# Shaping a nanobody against a RelE/ParE family toxin

The surface this nanobody covers is made of helices and neighbouring loops, with a mix of aromatic, aliphatic and charged side chains. It belongs to a type II toxin-antitoxin system RelE/ParE family toxin from Burkholderiales, and the sequence may represent just one domain.

Target: MRRFAVSVLPEAEADIREAFLWYRERSPLAADGFRSEVSEAIDDLAESAGVWPRDEDDVYRRVLRRFPYTIHYELAESVVNVLAVAHHSRRPGFWRDR

Starting nanobody: EVQLVESGGGLVQPGGSLRLSCAASGYPVSDLAMGWYRQAPGKGREFVAAISWSGSTRYADSVKGRFTISRDNSKNTVYLQMNSLRAEDTAVYYCAALKPGPPLIEYWGQGTQVTVSS

A model of the two together, with the target as the first chain:
């Protein structure tokens, strides 16, 4: 049974779409792999959101296994809000300014 | 180093079937995203089918319902079952693999010819 309700904020959906299109332009195989791994990682947060590391502002992070991206999310009252899906080269915390 | 070798191409009549194989070496297919692409003479390379690390599949609209991609980890091989073949399916079929990174590395086979003709 799912322990958490998972919501993906519009900005994080845009992050995913931007990365997907970037990969698709270069390698459709990589684009499909990225989409699959991100979707599975986000869906898994319904069971696992509380187990991943969090920072001093209580923002959690889940690092993807096969791509240099991290899912940043907040967890409150059994609700997960995915804030960003960020390439590791992006400035830490960039999602706070948007 | 990942190496990919395609086999199973050939000449087939419209409506016929073929199964392509892509034998991988140097890395387990269970840790590769794998796909099939094709290129007809004078045209660009086009996507046909893919299977993700988790086993999820995706197909080009032109082949949905006719082609099936599958993976056999014990034989380190990916297959493309092609049914109800049409003349427009005539192409060189390439197997591709993505090894996770950093860096992500893409590997290609040398291709196998599929010809659909009366």
């Amino acid at each position: 049974m799912r322990r958490f309700a998972v919501s993906v904020l519009p900005e994080a959906e845009a992050d995913i779409r931007e990365a997907f299109l970037w990969y698709r332009e270069r390698s459709p195989l990589a684009a499909d792999g990225f989409r699959s791994e991100v979707s599975e990682a986000i869906d898994d947060l319904a069971e696992s959101a509380g187990v991943w590391p969090r920072d001093e502002d209580d923002v959690y992070r889940r690092v993807l296994r096969r791509f240099p991206y991290t899912i940043h999310y907040e967890l409150a009252e059994s609700v997960v809000n995915v804030l960003a899906v960020a390439h590791h080269s992006r400035r830490p915390g960039f999602w706070r300014d948007r | 180093e990942v190496q990919l070798v395609e086999s199973g191409g050939g000449l087939v009549q419209p409506g016929g079937s073929l199964r392509l194989s892509c034998a991988a070496s140097g890395y387990p297919v269970s840790d590769l995203a794998m796909g099939w692409y094709r290129q007809a003479p004078g045209k660009g390379r086009e996507f046909v089918a893919a299977i993700s690390w988790s086993g999820s599949t995706r197909y080009a609209d032109s082949v949905k319902g006719r082609f099936t991609i599958s993976r056999d980890n014990s034989k380190n091989t990916v297959y493309l079952q092609m049914n109800s073949l049409r003349a427009e399916d005539t192409a060189v079929y390439y197997c591709a693999a993505l090894k996770p990174g950093p860096p992500l590395i893409e590997y290609w086979g040398q291709g196998t010819q599929v010809t659909v003709s009366s």

All structures and binding outcomes here come from computation, not from experiment. Residues are numbered sequentially along each chain, without an antibody numbering scheme. Each step makes replacements in the baseline, the best design so far, and is compared with it.

## Step 1: W53->Q/S56->P

What do glutamine and proline do in the binder's CDR2 loop?

Prediction: The variant is expected to be a weaker binder, so the starting design remains the baseline. Neither design settles into a reliable position on the target, leaving no contacts to explain the difference.

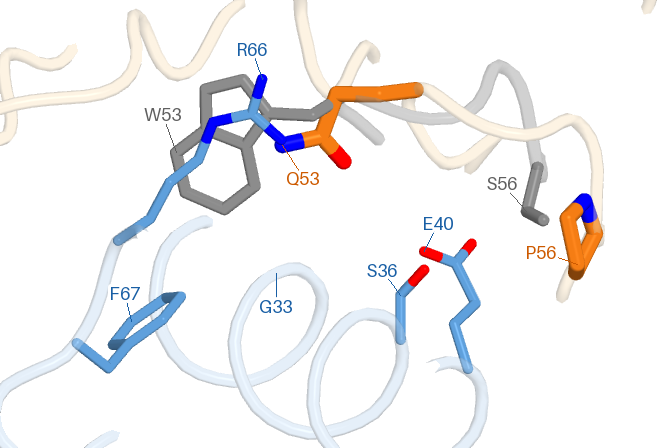
W53->Q/S56->P near target G33, S36, E40, R66 and F67, with old side chains gray, new ones orange and target residues blue. Only one of the repeated predictions is pictured each time, with dashes for its possible hydrogen bonds; a bond that most other predictions lack is treated as absent in the text.

## Step 2: P102->E

What happens when a CDR3 proline becomes glutamate?

Prediction: A much stronger binder is expected, and it becomes the baseline. The nanobody now has a credible placement, with E102 just grazing target R66. So faint a contact hardly explains the gain; a freer backbone or a negative charge near arginine may contribute.

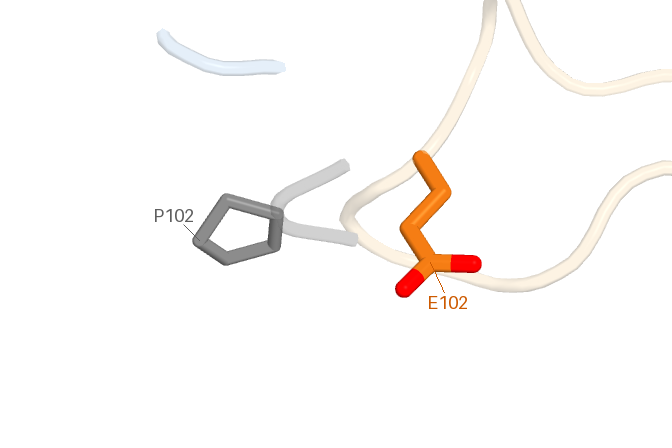
P102->E with the two binders superimposed and no target residue close enough to draw.

## Step 3: R58->S

How does a small serine compare with arginine in CDR2?

Prediction: This design is expected to bind more strongly, and S58 is carried forward. Binder R58 forms a salt bridge with target D32 but also lies near the positive target R35. Serine hydrogen-bonds to D32 instead, and binder A50 gains packing against that aspartate. Less repulsion and a closer fit may outweigh the lost salt bridge.

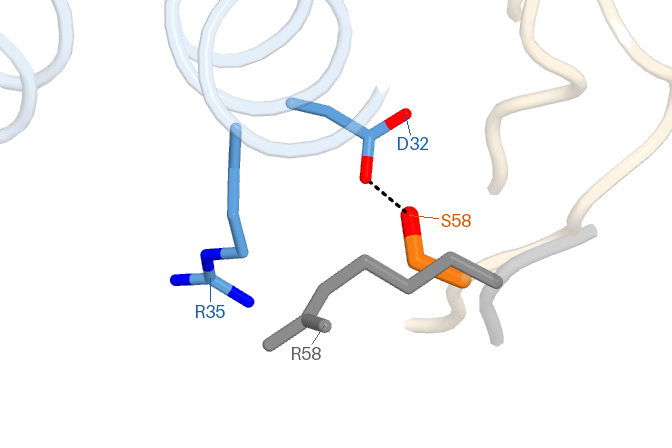
R58->S beside target D32 and R35.

## Step 4: S58->H/A96->F

What comes of adding rings in CDR2 and at the base of CDR3?

Prediction: Expect a much weaker binder; the baseline stays. Binder S58 hydrogen-bonds to target D32 and A96 lightly brushes target L29, whereas the variant cannot be placed reliably. Either ring could crowd the interface.

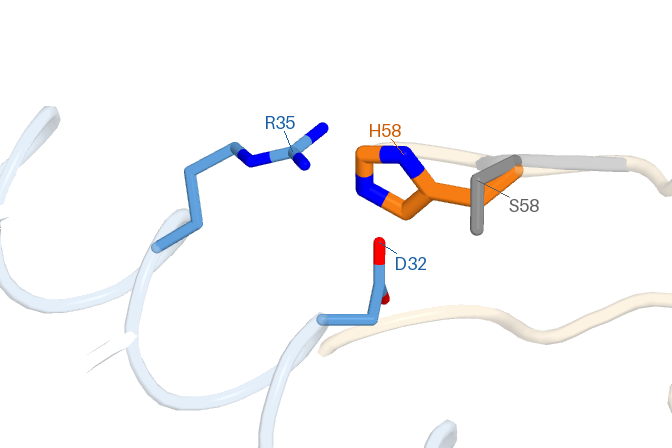
S58->H superimposed on the baseline complex, beside target D32 and R35.

## Step 5: L98->V

Does shortening a hydrophobic CDR3 side chain matter?

Prediction: Binding is expected to be far weaker, and leucine is retained. Binder L98 packs against target L29 and A30, while valine reaches only L29. Binder P100 also loses target R65, and P103 loses target Y23 and F67, despite a new hydrogen bond from binder S54 to target S36. Leucine's reach seems to help seat the whole loop.

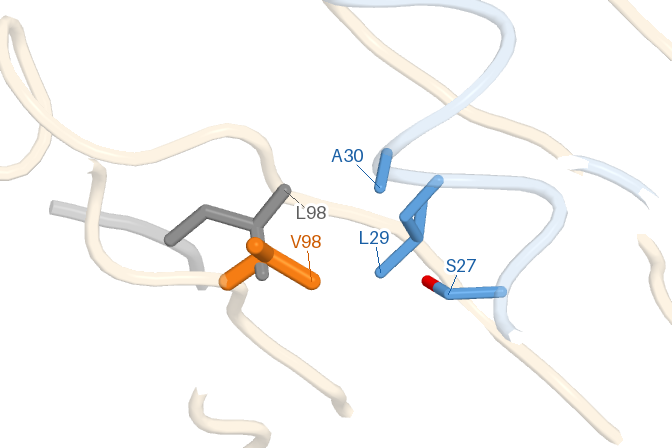
L98->V beside target S27, L29 and A30.

## Step 6: I105->K

What does a positive charge do late in CDR3?

Prediction: The variant is expected to bind about as well as the baseline, which keeps I105. Neither side chain makes lasting contact with the target, which probably explains why such different chemistry is tolerated.

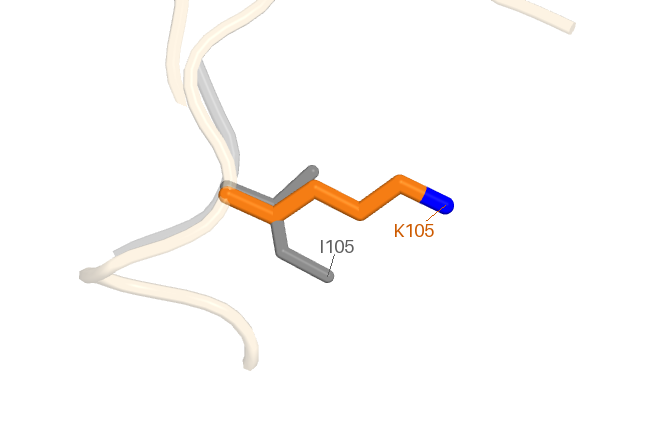
I105->K, with no target residue near enough to draw.

## Step 7: W53->Q/L98->F

How does the binder fare when CDR2 loses an aromatic side chain and CDR3 gains one?

Prediction: It is expected to be a far weaker binder, and both replacements are dropped. In the baseline, W53 rests on target G33, R66 and F67, and L98 on target L29 and A30. The variant has no dependable binding position. Glutamine may offer too little surface, or phenylalanine too much bulk.

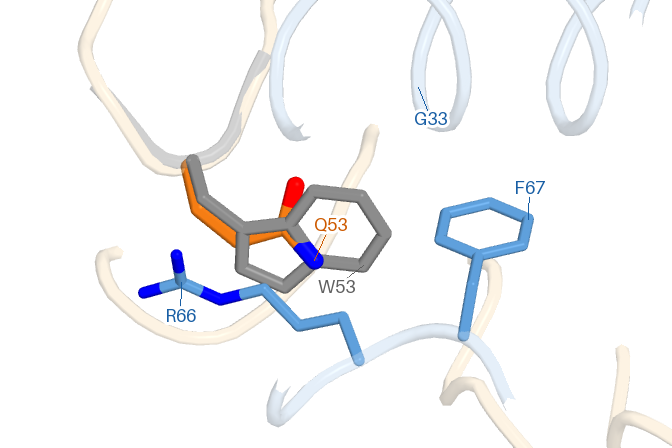
W53->Q overlaid on the baseline complex, near target G33, R66 and F67.

## Step 8: D31->S/S58->D

What if serine and aspartate trade places between CDR1 and CDR2?

Prediction: The baseline holds, as the variant is expected to bind much more weakly. Binder D31 forms salt bridges with target R65 and R66, while S31 has no steady partner. Binder D58 pairs with target R35 but presses against the like-charged D32, replacing serine's hydrogen bond. Packing on target L29, D32 and R65 is also lost elsewhere. Either replacement could be responsible.

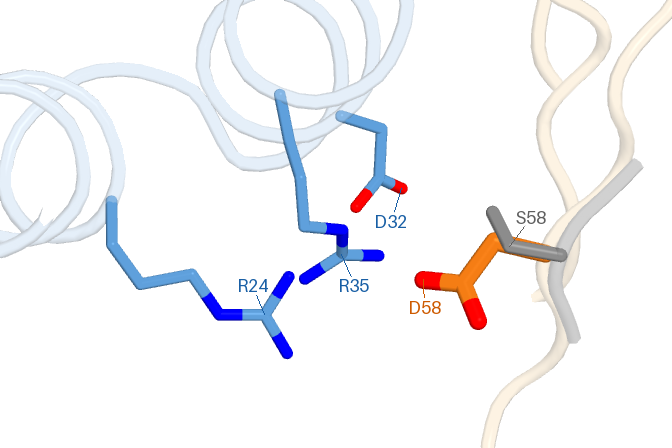
S58->D among target R24, D32 and R35.

## Step 9: E106->Y

How does tyrosine serve at the end of CDR3?

Prediction: A far weaker binder is expected, so E106 stays. Tyrosine preserves glutamate's hydrogen bond to target S27 and adds packing on S27 and L29. However, the binder's framework residue Y37 loses its packing on target P28 and L29 and its hydrogen bond to the L29 backbone. The large ring may gain its contacts at Y37's expense.

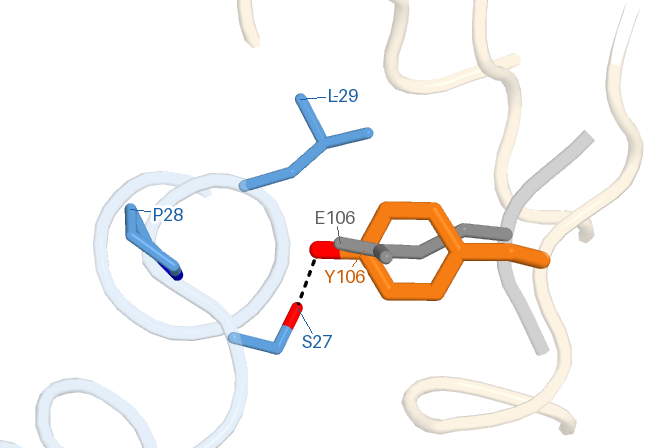
E106->Y beside target S27, P28 and L29.

## Step 10: L104->P

What is the effect of proline in place of this CDR3 leucine?

Prediction: The design is expected to be a much weaker binder and is set aside. Binder L104 lies against target W22 and Y23, a natural match of aliphatic and aromatic surfaces. With proline, no trustworthy complex emerges, perhaps because it shortens the side chain and constrains the backbone.

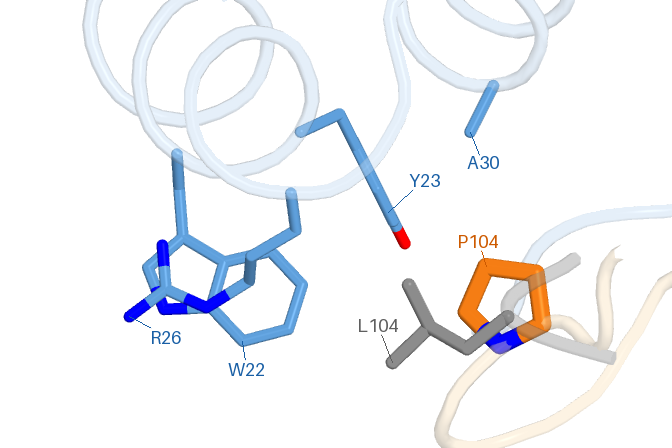
L104->P near target W22, Y23, R26 and A30.

## Step 11: P103->I

And what about exchanging the neighbouring proline for isoleucine?

Prediction: Much weaker binding is expected, leaving the baseline unchanged. Binder P103 packs against target Y23 and F67, but the isoleucine variant's placement is uncertain. Hydrophobicity alone appears insufficient; proline's compact ring may both fit these aromatics and shape the loop.

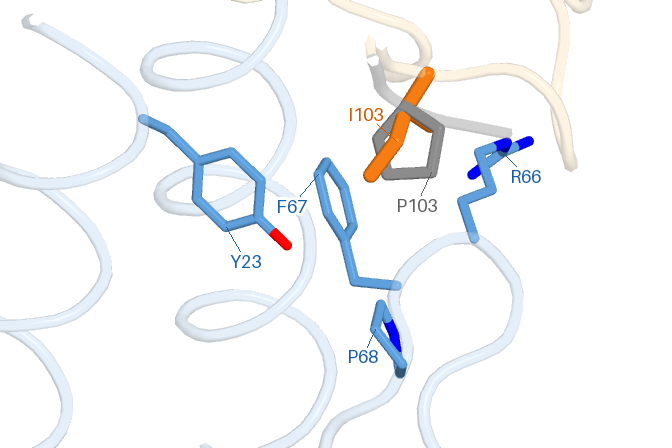
P103->I near target Y23, R66, F67 and P68.

## Step 12: G35->V

What follows when a glycine at the end of CDR1 gains a side chain?

Prediction: The result is expected to bind far more weakly, and glycine stays. Binder G35 only skims target L29, and with valine the model finds no convincing arrangement. Glycine may leave room that L29 needs, or valine may disturb the nanobody's own packing.

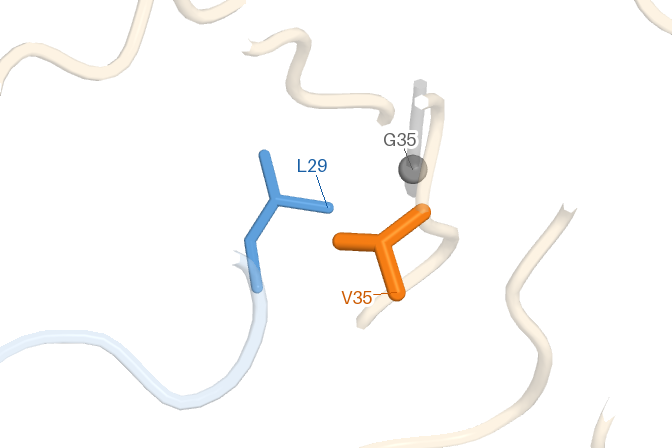
G35->V next to target L29.

## Step 13: A33->I/S58->D

How does a larger CDR1 side chain combine with aspartate in CDR2?

Prediction: Binding is expected to be essentially unchanged, and the baseline is kept. Binder A33 scarcely meets target L29, whereas I33 packs on L29 and G33. Binder D58 forms a salt bridge with target R24, though it sits against D32. Hydrogen bonds to target S36 and Y23 appear, while binder D31 loses both salt bridges and Y37 its backbone hydrogen bond. Gains and losses seem to cancel.

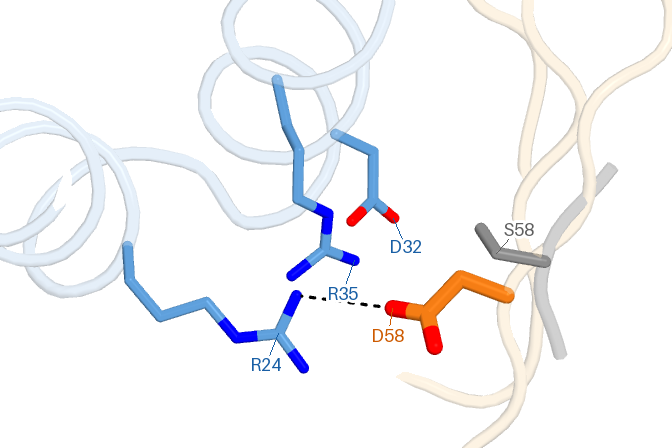
S58->D with target R24, D32 and R35.

## Step 14: A33->I

What does that isoleucine do alone?

Prediction: On its own it is expected to make a much weaker binder, so A33 remains. I33 reaches target L29, G33 and F67, and binder E102 gains contacts with target P68 and H87. Yet binder P100 loses target R65, and P103 loses target Y23 and F67. The added bulk may displace CDR3, and comparison with step 13 suggests that D58 offsets the cost.

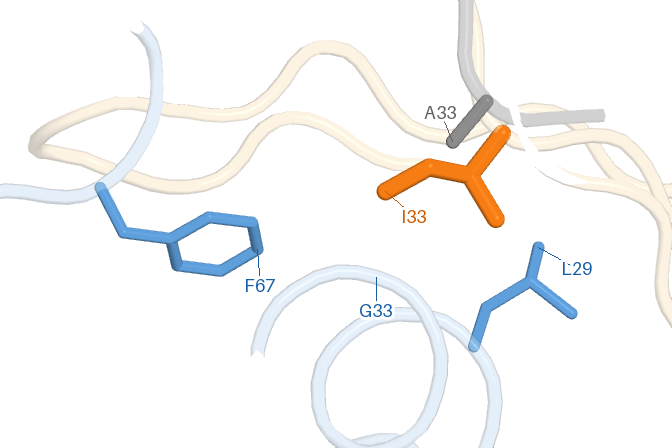
A33->I beside target L29, G33 and F67.

## Step 15: D31->H/S58->K

How do histidine in CDR1 and lysine in CDR2 perform together?

Prediction: The pair is expected to give a far weaker binder and is not kept. Binder H31 makes no stable contact, giving up the salt bridges to target R65 and R66. K58 touches target D32 without serine's hydrogen bond, and binder S52 loses its hydrogen bond to target S36. As in step 8, removing D31 is a plausible cause but is not isolated.

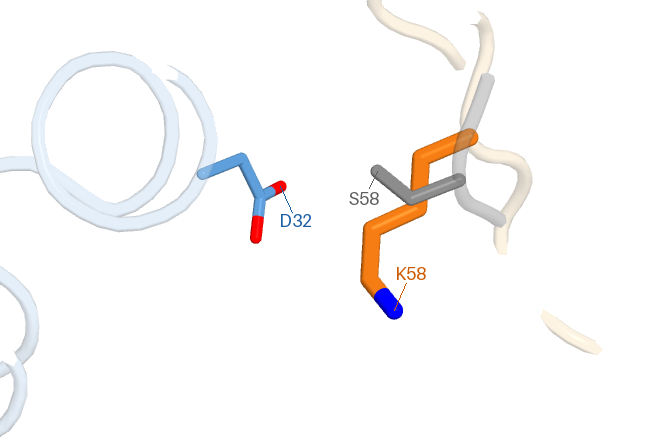
S58->K next to target D32.

## Step 16: E102->P/P103->L

What if the CDR3 proline moves back one position, with leucine following it?

Prediction: This is expected to be a much weaker binder, and the baseline stands. Neither new residue holds a contact, so binder position 102 no longer grazes target R66, and position 103 leaves target Y23 and F67. Binder P100 also loses target R65. Both replacements are suspect, given steps 2 and 11.

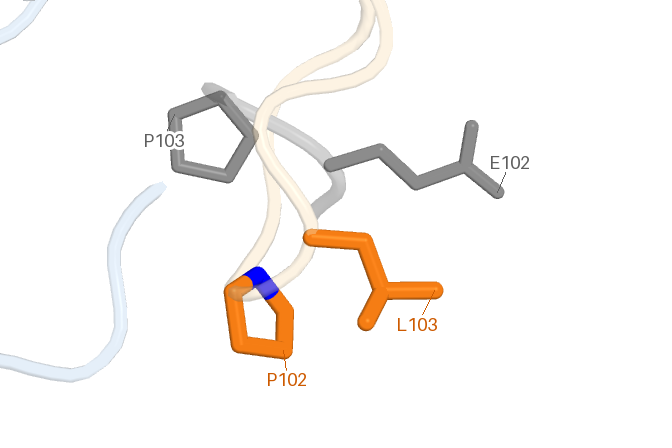
E102->P/P103->L with the two binders overlaid and no target residue close enough to draw.

## Step 17: S52->T/E106->L

What do threonine in CDR2 and leucine in CDR3 do together?

Prediction: A stronger binder is expected, and both replacements enter the baseline. Binder T52 keeps serine's hydrogen bond to target S36 and adds packing on D32 and S36. L106 trades the hydrogen bond to target S27 for packing on L29. Binder Y37 loses target P28 but, unlike in step 9, keeps its hydrogen bond to the L29 backbone. Modest nonpolar additions seem to fit, though neither can take sole credit.

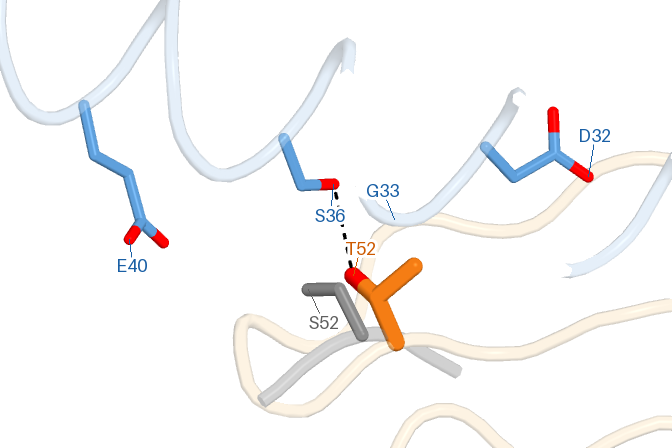
S52->T near target D32, G33, S36 and E40.

## What this target wants from a binder

The best design carries S52->T/R58->S/P102->E/E106->L. It has a confidently modelled interface and is expected to be a far stronger binder than the start.

Final nanobody: EVQLVESGGGLVQPGGSLRLSCAASGYPVSDLAMGWYRQAPGKGREFVAAITWSGSTSYADSVKGRFTISRDNSKNTVYLQMNSLRAEDTAVYYCAALKPGEPLILYWGQGTQVTVSS

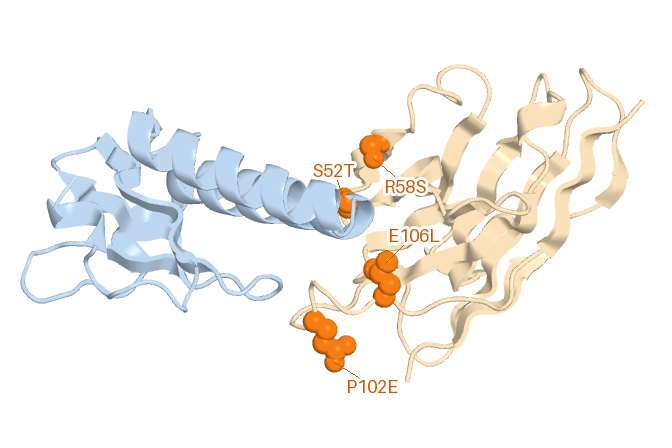
The final complex, with the target pale blue, the binder pale orange and side chains that differ from the start as orange spheres.

The predictions favor a closely fitted hydrophobic setting for target L29, supplied by binder A33, L98 and L106, with Y37 hydrogen-bonding to its backbone and F47 on the adjacent P28. The target's aromatic residues suit binder L104 against W22 and Y23, and P103 against F67.

Around target R65 and R66, the models favor an acidic binder D31, packing from P100 and a backbone hydrogen bond from G101, with glutamate preferred to proline at 102. Target D32 and S36 suit the small hydroxyl side chains of binder S58 and T52, while the broad ring of W53 spans target G33, S36, E37, E40 and R66.

The predictions argue against adding bulk alone at binder positions 33 or 35, shortening L98, replacing P103, or placing proline at 104 or tyrosine at 106. Position 105 appears tolerant. Above all, they favor new contacts that leave the existing CDR3 and framework grip largely intact.